The target was a bacterial DUF6145 family protein.

Target sequence: MYQDKVTLCGSNAYEKKYYLNPDFSGLPEQIKQELQIACVLFTAEVGGVLTLEFDEEGKLNFVTHVEDNDFFYDEIGSELMIKKLRQEKQDFWESLELYYKIFLLGEDEV

Starting minibinder sequence: NPVEEKEKIIAEVMEEVFQQGVEEGLTPSNLRILKIILSLMAGNIKKSGILKFSRRDIRRMAEKILRALKQQQ

The predicted pose of the binder on its target:
């Protein structure tokens, strides 16, 4: 089965759009709202496109994409803002990672 | 109504496992994580067919979460 990464959601400041992978549409509404708020506020502050995705090991990665003609994008600032976002909601992100590992990847219980 | 009864069972099991986490000394951070994951589990059970799962199944799934958090702590 060819599946290296699973997109959870993303926010695109160029288009002012938010995307949630339909495979996650069954998440509790409060959690979906928290995801949307976090992603949209990030790209409103930083610009560009933010994508959250699970890798093969179940780690949630914060991936940025910048259009070629975006001369104002601050790459160093965006990395600092990603670290800040991770720290401020650390329990939330760890919850999603652990849930994904246990129930979606089917990792053995210890 | 069997669906409503199962929803009550899910809520009871989640509360029981959360209280067990408190009694077993989970950190405040891990208790917040436990609560979030239990909510995610409940949503998955409802999406997968709520009547498929016995109380024992639901408890077993919830205890997986608790054990994983204790191991990381």
């Amino acid at each position: 089965m060819y599946q290296d990464k699973v997109t959870l959601c993303g926010s695109n400041a160029y288009e002012k759009k938010y995307y949630l992978n339909p495979d996650f549409s069954g998440l509790p509404e409060q959690i979906k709202q928290e995801l949307q708020i976090a992603c949209v506020l990030f790209t409103a502050e930083v610009g560009g496109v933010l994508t959250l995705e699970f890798d093969e090991e179940g780690k949630l990665n914060f991936v940025t994409h910048v259009e070629d003609n975006d001369f104002f994008y601050d790459e160093i600032g965006s990395e600092l803002m990603i670290k800040k976002l991770r720290q401020e909601k650390q329990d939330f992100w760890e919850s999603l990672e652990l849930y994904y590992k246990i129930f979606l990847l089917g990792e053995d219980e210890v | 109504n069997p669906v409503e009864e199962k929803e009550k069972i899910i809520a009871e099991v989640m509360e029981e496992v959360f209280q067990q986490g408190v009694e077993e000394g989970l950190t405040p951070s891990n208790l917040r994580i436990l609560k979030i994951i239990l909510s995610l589990m409940a949503g998955n059970i409802k999406k997968s067919g709520i009547l498929k799962f016995s109380r024992r199944d639901i408890r077993r799934m919830a205890e997986k979460i608790l054990r994983a958090l204790k191991q990381q702590q």

The structures and binding effects described here are plausible, but all were computed and none measured.

The first design swapped the binder's Ser29 to His, and computed binding stayed about level. In the starting design, this serine on helix 2 made a hydrogen bond to the target's Asp91. The variant could not be placed reliably on the target, so it was unclear whether histidine offered anything in exchange. The starting design remained the running best.

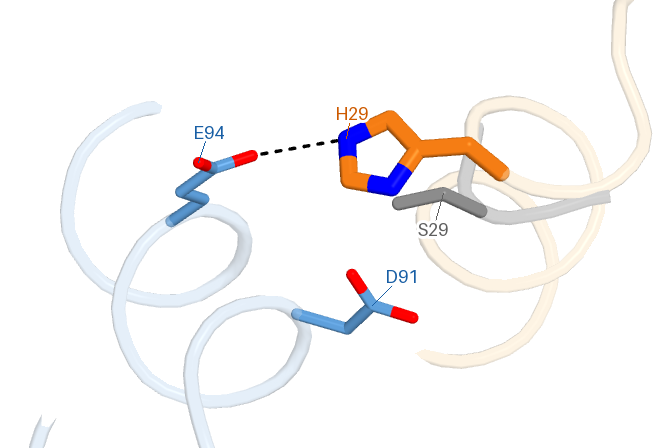
Ser29 to His beside the target's Asp91 and Glu94, with the old side chain in gray, the new one in orange and target residues in blue. Dashes in these pictures mark polar contacts in a single prediction; the text counts only contacts that most of the models share.

Swapping Ile36 to Leu together with Leu69 to Met gave a design predicted to bind worse. Ile36 on helix 2 had rested against the target's Ser95, and Leu69 on helix 3 against its Leu98. Both replacements were still hydrophobic, which suggested a problem of shape, but there was no dependable model of the complex and neither swap was tested alone. Both were dropped.

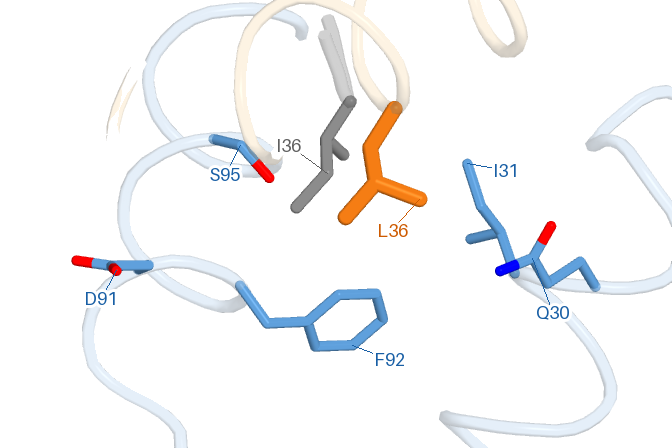
Ile36 to Leu, with the target's Ile31, Phe92 and Ser95 among the residues drawn.

With Ser29 to Asp, computed binding went down. The swap put a carboxylate where a hydroxyl had hydrogen bonded to the target's Asp91. Repulsion between the two acids would explain why aspartate cost something when histidine had not, although the new pose was too uncertain to confirm it. Ser29 stayed.

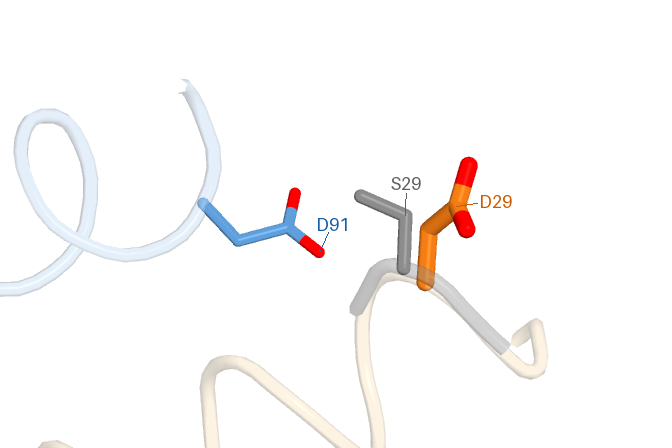
Ser29 to Asp next to the target's Asp91.

The next design combined Asn44 to Phe with Gln71 to Arg, and was predicted to bind far better. Asn44 on helix 2 had lain against the target's Tyr99 and hydrogen bonded to it. Phenylalanine gave up that bond but touched the target's Tyr99, Phe103 and Leu104, a largely nonpolar patch well suited to an aromatic ring. On helix 3, Gln71 had only grazed the target's Val110, whereas the longer arginine made a hydrogen bond to its backbone. Either swap or both could have supplied the gain, and both were carried forward in the new running best.

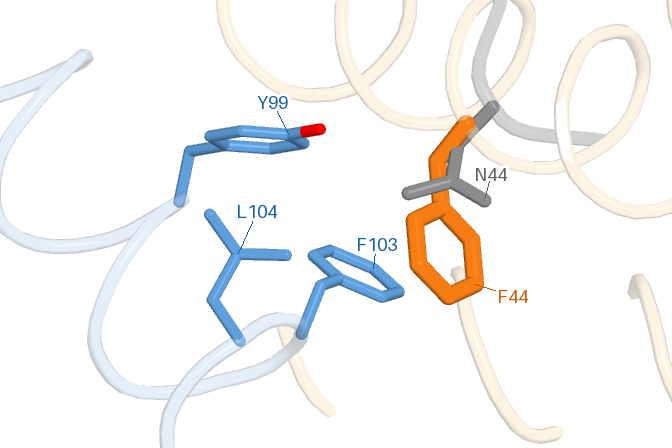
Asn44 to Phe with the target's Tyr99, Phe103 and Leu104.

Ile37 to Leu, on helix 2, sent computed binding sharply up. Leucine met the same target residues as isoleucine: Ser95, Leu98 and Tyr99. Elsewhere, the binder's Lys64 gained contact with the target's Asp108, while its Phe44 lost the target's Tyr99 and Leu104, and its Ala68 lost the target's Leu98. These shifts did not readily explain so large a gain. Possibly leucine, which branches farther from the backbone, sat more comfortably in its own helix and against the target's. This design became the running best.

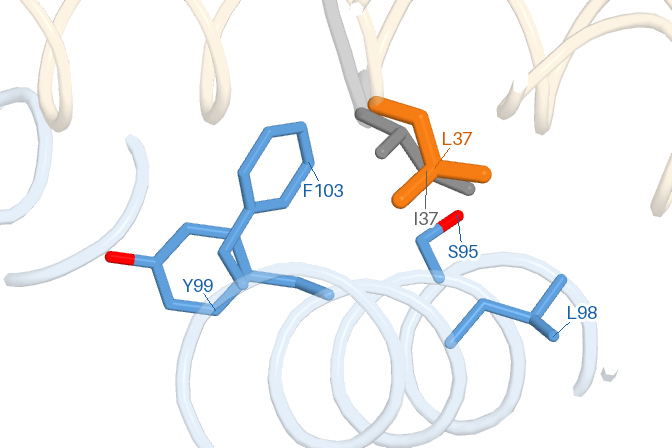
Ile37 to Leu among the target's Ser95, Leu98, Tyr99 and Phe103.

A design carrying Leu37 to Gln and Arg71 to Tyr was predicted to bind far worse. No trustworthy pose emerged, leaving only the old contacts as a guide. Glutamine would have brought a polar amide up against the target's Leu98 and Tyr99, and tyrosine may have been unable to repeat arginine's bond to the target backbone at Val110. The two effects could not be separated, and the running best kept Leu37 and Arg71.

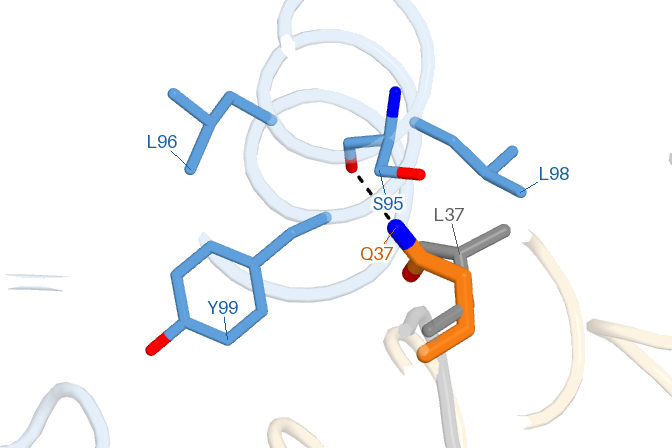
Leu37 to Gln with the target's Ser95, Leu96, Leu98 and Tyr99.

Swapping Gln72 to Asn left computed binding essentially unchanged. Near the end of helix 3, the glutamine had only brushed the target's Glu94 and Leu98, and the shorter asparagine made no consistent contact at all. The position appeared to contribute little with either amide, and the swap was not taken up.

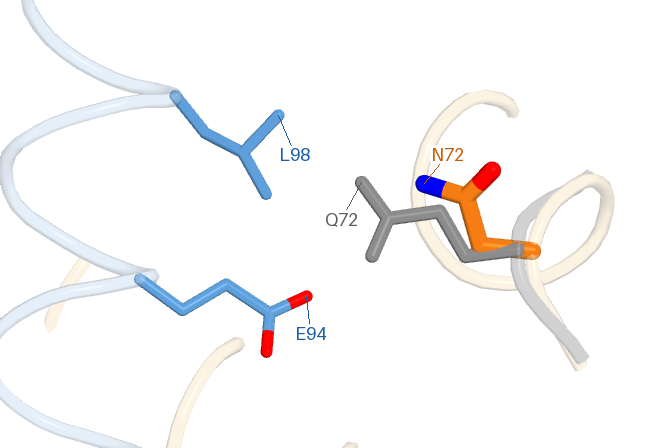
Gln72 to Asn near the target's Glu94 and Leu98.

After a swap of Phe44 to Met, computed binding went down steeply. In the running best the ring lay against the target's Phe103; methionine touched both that residue and the target's Tyr99, so the patch was still within reach. However, the binder's Lys64 lost a hydrogen bond to the backbone of the target's Glu107. A flat, rigid ring probably suited this aromatic patch better than a flexible chain, and the lost bond may have added to the cost. Phe44 was retained.

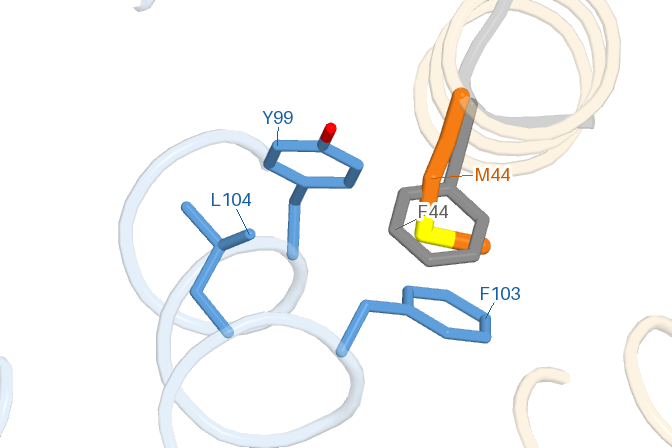
Phe44 to Met alongside the target's Tyr99, Phe103 and Leu104.

Pairing Ile36 to Val with Leu40 to Gly produced a design predicted to bind much worse. Ile36 had touched the target's Ser95, while Leu40, a turn along helix 2, had nestled among the target's Ile31, Ser95, Leu96 and Tyr99. The variant's placement was uncertain, but both swaps removed nonpolar surface, and glycine also tends to destabilize a helix. An unfilled hydrophobic site was therefore a plausible cause, though this design could not assign the blame. Neither swap was kept.

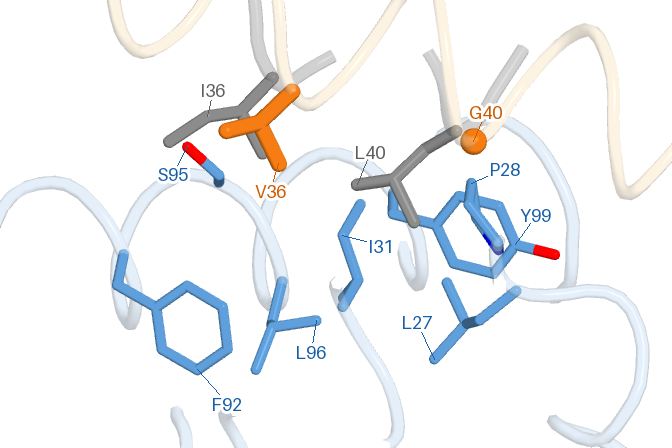
Leu40 to Gly and Ile36 to Val, with target residues including Ile31, Ser95, Leu96 and Tyr99.

Leu40 to Arg and Met61 to Trp, made together, took computed binding far below that of the running best. Arginine would have placed a charge in the mostly nonpolar site that leucine filled. On helix 3, Met61 had leaned on the target's Phe103, where a bulky tryptophan might not have fitted. Without a reliable pose, either explanation remained conjecture, and the design was set aside.

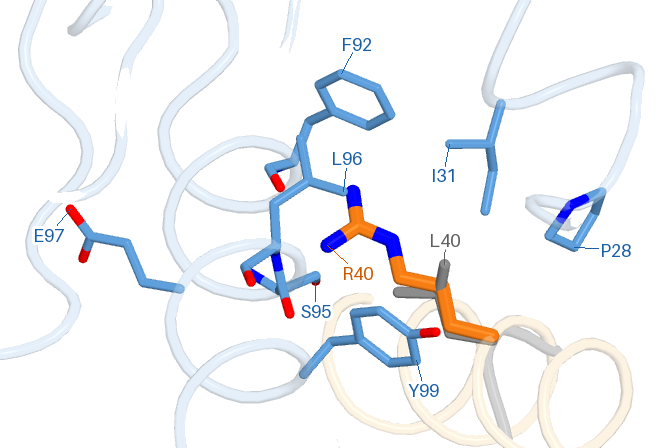
Leu40 to Arg, with the variant laid onto the earlier design's pose near the target's Ile31, Ser95, Leu96 and Tyr99.

The design with Ile33 to Thr and Met61 to Leu was predicted to bind far worse. Ile33 on helix 2 had spanned the target's Asp91, Glu94 and Ser95, but the smaller threonine reached only Ser95. Leu61 preserved methionine's contact with the target's Phe103, and the binder's Leu69 picked up the target's Leu98. The visible losses were thus at position 33, although a poorer fit at 61 could not be excluded. The running best was unchanged.

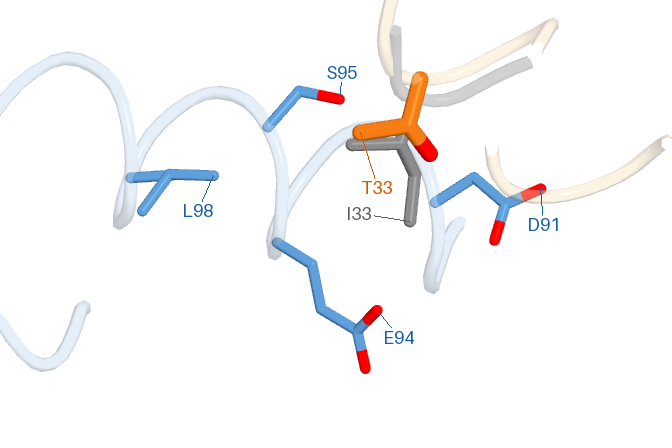
Ile33 to Thr with the target's Asp91, Glu94, Ser95 and Leu98.

When Ile33 to Leu was the only swap, computed binding went down a long way. Leucine held on to the target's Asp91 but lost its Glu94 and Ser95, and a regained contact between the binder's Ala68 and the target's Leu98 did not compensate. Since the two side chains are the same size and similarly hydrophobic, the result probably reflected which target residues each shape could reach. Leucine was not adopted.

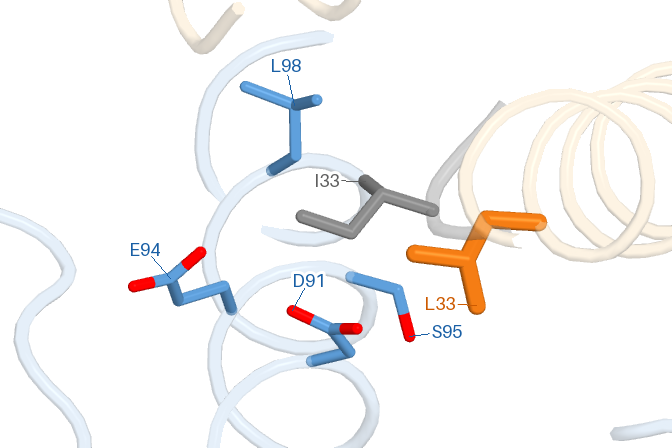
Ile33 to Leu beside the target's Asp91, Glu94, Ser95 and Leu98.

Lys64 to Phe, on helix 3, gave a design predicted to bind much worse. Lysine had lain against the target's Ile102 and Asp108, formed a salt bridge with that aspartate and hydrogen bonded to the target backbone at Glu107. Phenylalanine touched the target's Ile102, Asp108 and Glu109 but could make neither polar interaction. This acidic loop seemed to favor a positively charged hydrogen bond donor over extra nonpolar contact, and Lys64 stayed.

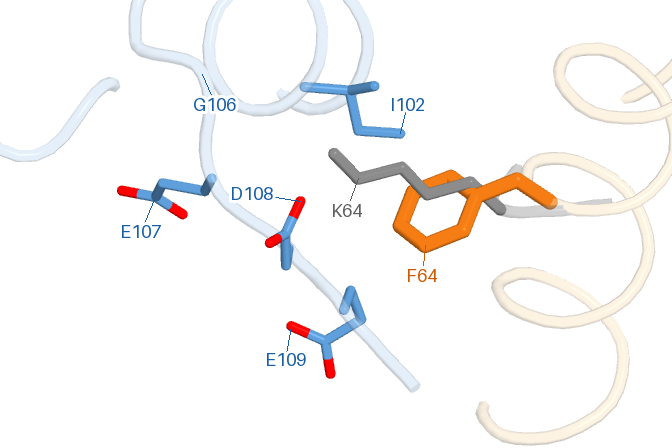
Lys64 to Phe with the target's Ile102 and its loop from Gly106 to Glu109.

Swapping Lys47 to Arg brought computed binding down. The lysine, on helix 2, had donated a hydrogen bond to the backbone of the target's Asp23. Arginine lost that bond and only skimmed the target's Gly26. Both residues are positive, so the difference more likely lay in how well the tip of the side chain lined up with the loop's backbone. The running best kept its lysine.

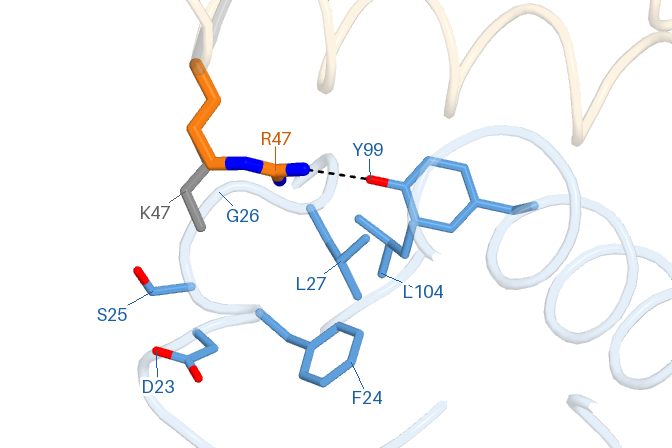
Lys47 to Arg by the target's loop from Asp23 to Leu27.

With Leu40 to Ser alone, the binder was predicted to bind far worse. The complex could not be modelled with confidence, but a small polar serine would hardly have replaced leucine's contacts with the target's Ile31, Leu96 and Tyr99. This design isolated position 40 and supported the idea that it needed hydrophobic bulk, in line with the earlier designs containing glycine or arginine there. The swap was discarded.

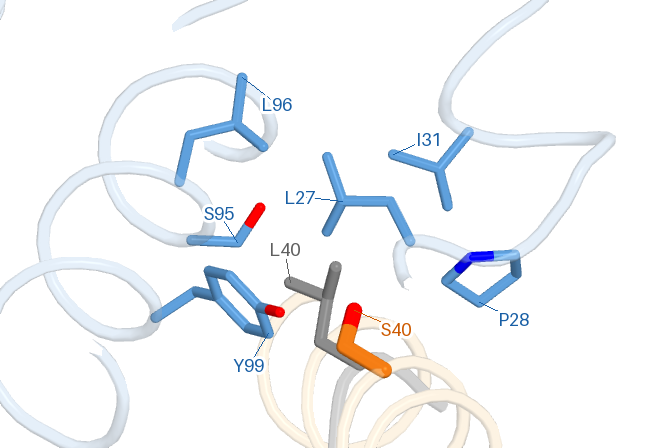
Leu40 to Ser among target residues including Leu27, Ile31, Leu96 and Tyr99.

For Leu40 to Lys combined with Phe44 to Trp, computed binding went down heavily. No dependable pose was obtained. Lysine would have brought a charge into leucine's hydrophobic site, while tryptophan stayed aromatic but needed more room beside the target's Phe103. The other results at position 40 made lysine a reasonable suspect, but tryptophan's own effect remained unknown. Neither went forward.

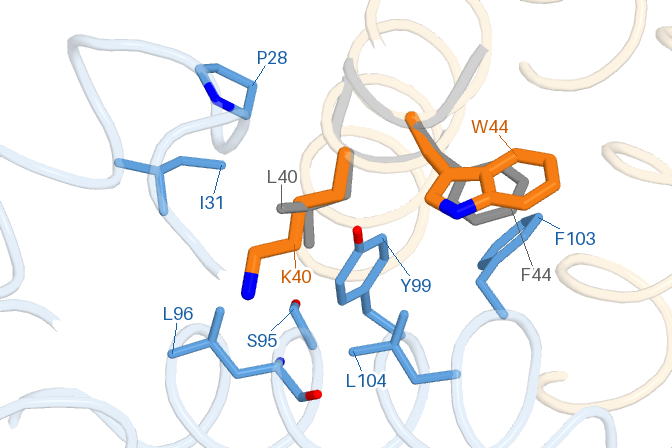
Leu40 to Lys and Phe44 to Trp, overlaid on the earlier design's pose with the target's Ile31, Leu96, Tyr99 and Phe103.

Ile33 to Lys made computed binding go up. Lysine let go of the target's Ser95 but still lay along its Asp91 and Glu94, and added a salt bridge to Glu94. Elsewhere, the binder's Lys47 came against the target's Gly26, and its Ala68 and Leu69 against the target's Leu98. A long chain with a positive tip seemed a good match for this acidic stretch. Engaging Glu94 may have been the common thread, since threonine and leucine had both lost it. This design became the running best.

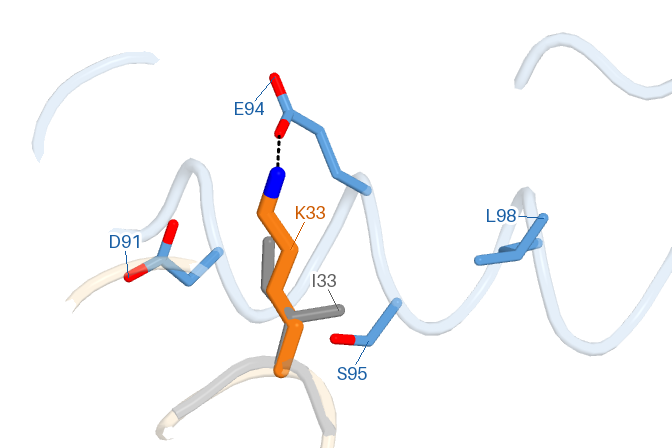
Ile33 to Lys with the target's Asp91, Glu94, Ser95 and Leu98.

A design with Arg71 to Lys was predicted to bind about as well as the running best. Arginine's hydrogen bond to the backbone of the target's Val110 gave way to contact and a salt bridge with the target's Glu109. One polar link to the end of the target chain apparently substituted for another, and Arg71 was left in place.

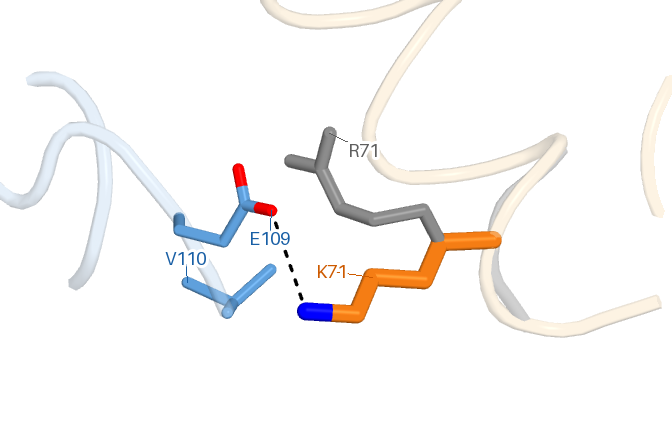
Arg71 to Lys near the target's Glu109 and Val110.

Gly43 to Ala together with Phe44 to Tyr made little difference to computed binding. Gly43 on helix 2 had scarcely reached the target's Gly26 and Pro28, whereas alanine's methyl group settled against Pro28. Phe44 by then touched both Tyr99 and Phe103 of the target, and tyrosine kept only Phe103. The binder's Lys47 also lost contact with the target's Gly26. The swaps may each have been neutral, or a gain may have offset a loss. Neither was carried forward.

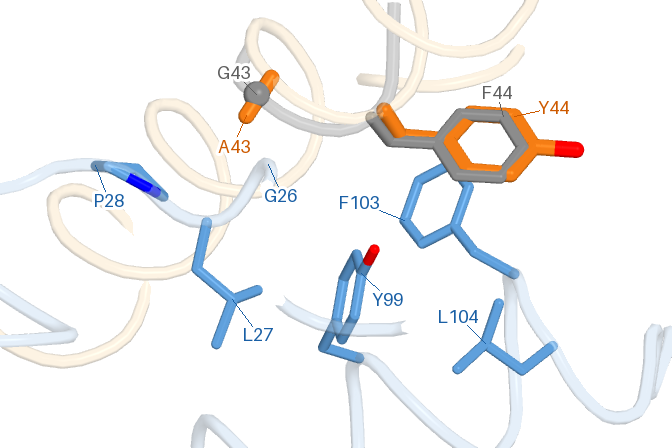
Phe44 to Tyr and Gly43 to Ala, with target residues including Gly26, Pro28, Tyr99 and Phe103.

The best design overall carried Ile33 to Lys, Ile37 to Leu, Asn44 to Phe and Gln71 to Arg. It was predicted to bind far better than the starting design, and its interface was modelled with confidence.

Final minibinder sequence: NPVEEKEKIIAEVMEEVFQQGVEEGLTPSNLRKLKILLSLMAGFIKKSGILKFSRRDIRRMAEKILRALKRQQ

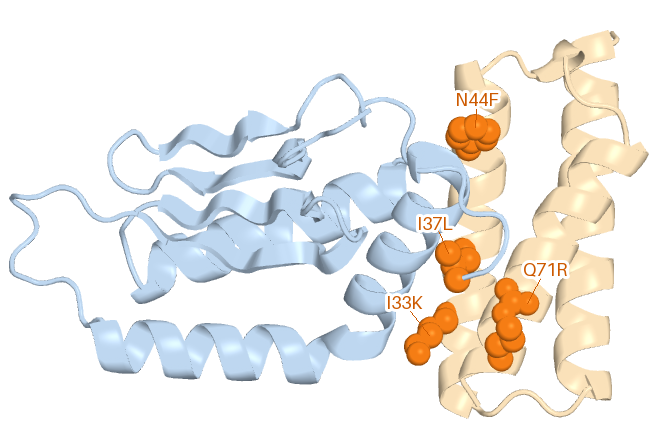
The whole final complex, with the target in pale blue, the binder in pale orange and the side chains that differ from the start as orange spheres.

Against this target, the predictions favored a closely fitted hydrophobic center on the binder's helix 2. That meant leucine at 37 against the target's Ser95, Leu98 and Tyr99, leucine at 40 against its Ile31, Leu96 and Tyr99, and an aromatic ring at 44 against its Phe103. Phenylalanine served there, and tyrosine was tolerated alongside Ala43. The binder's Ile36, Met41, Met61, Ile65, Ala68 and Leu69 completed the nonpolar face, though none was tested alone.

Around that center, the predictions favored positive side chains directed at the target's acids and loop backbone: lysine at 33 for Glu94, lysine at 47 for the Asp23 backbone, lysine at 64 for Asp108 and the Glu107 backbone, and arginine or lysine at 71 for the end of the target chain. The binder's Ser29 and Arg32 supplied polar partners for the target's Asp91. The predictions argued against aspartate at 29, a small or charged residue at 40, and a nonpolar ring at 64. They also called for care with similar-looking residues, since isoleucine at 37, leucine at 33, methionine at 44 and arginine at 47 all gave lower computed binding than their chemical relatives did.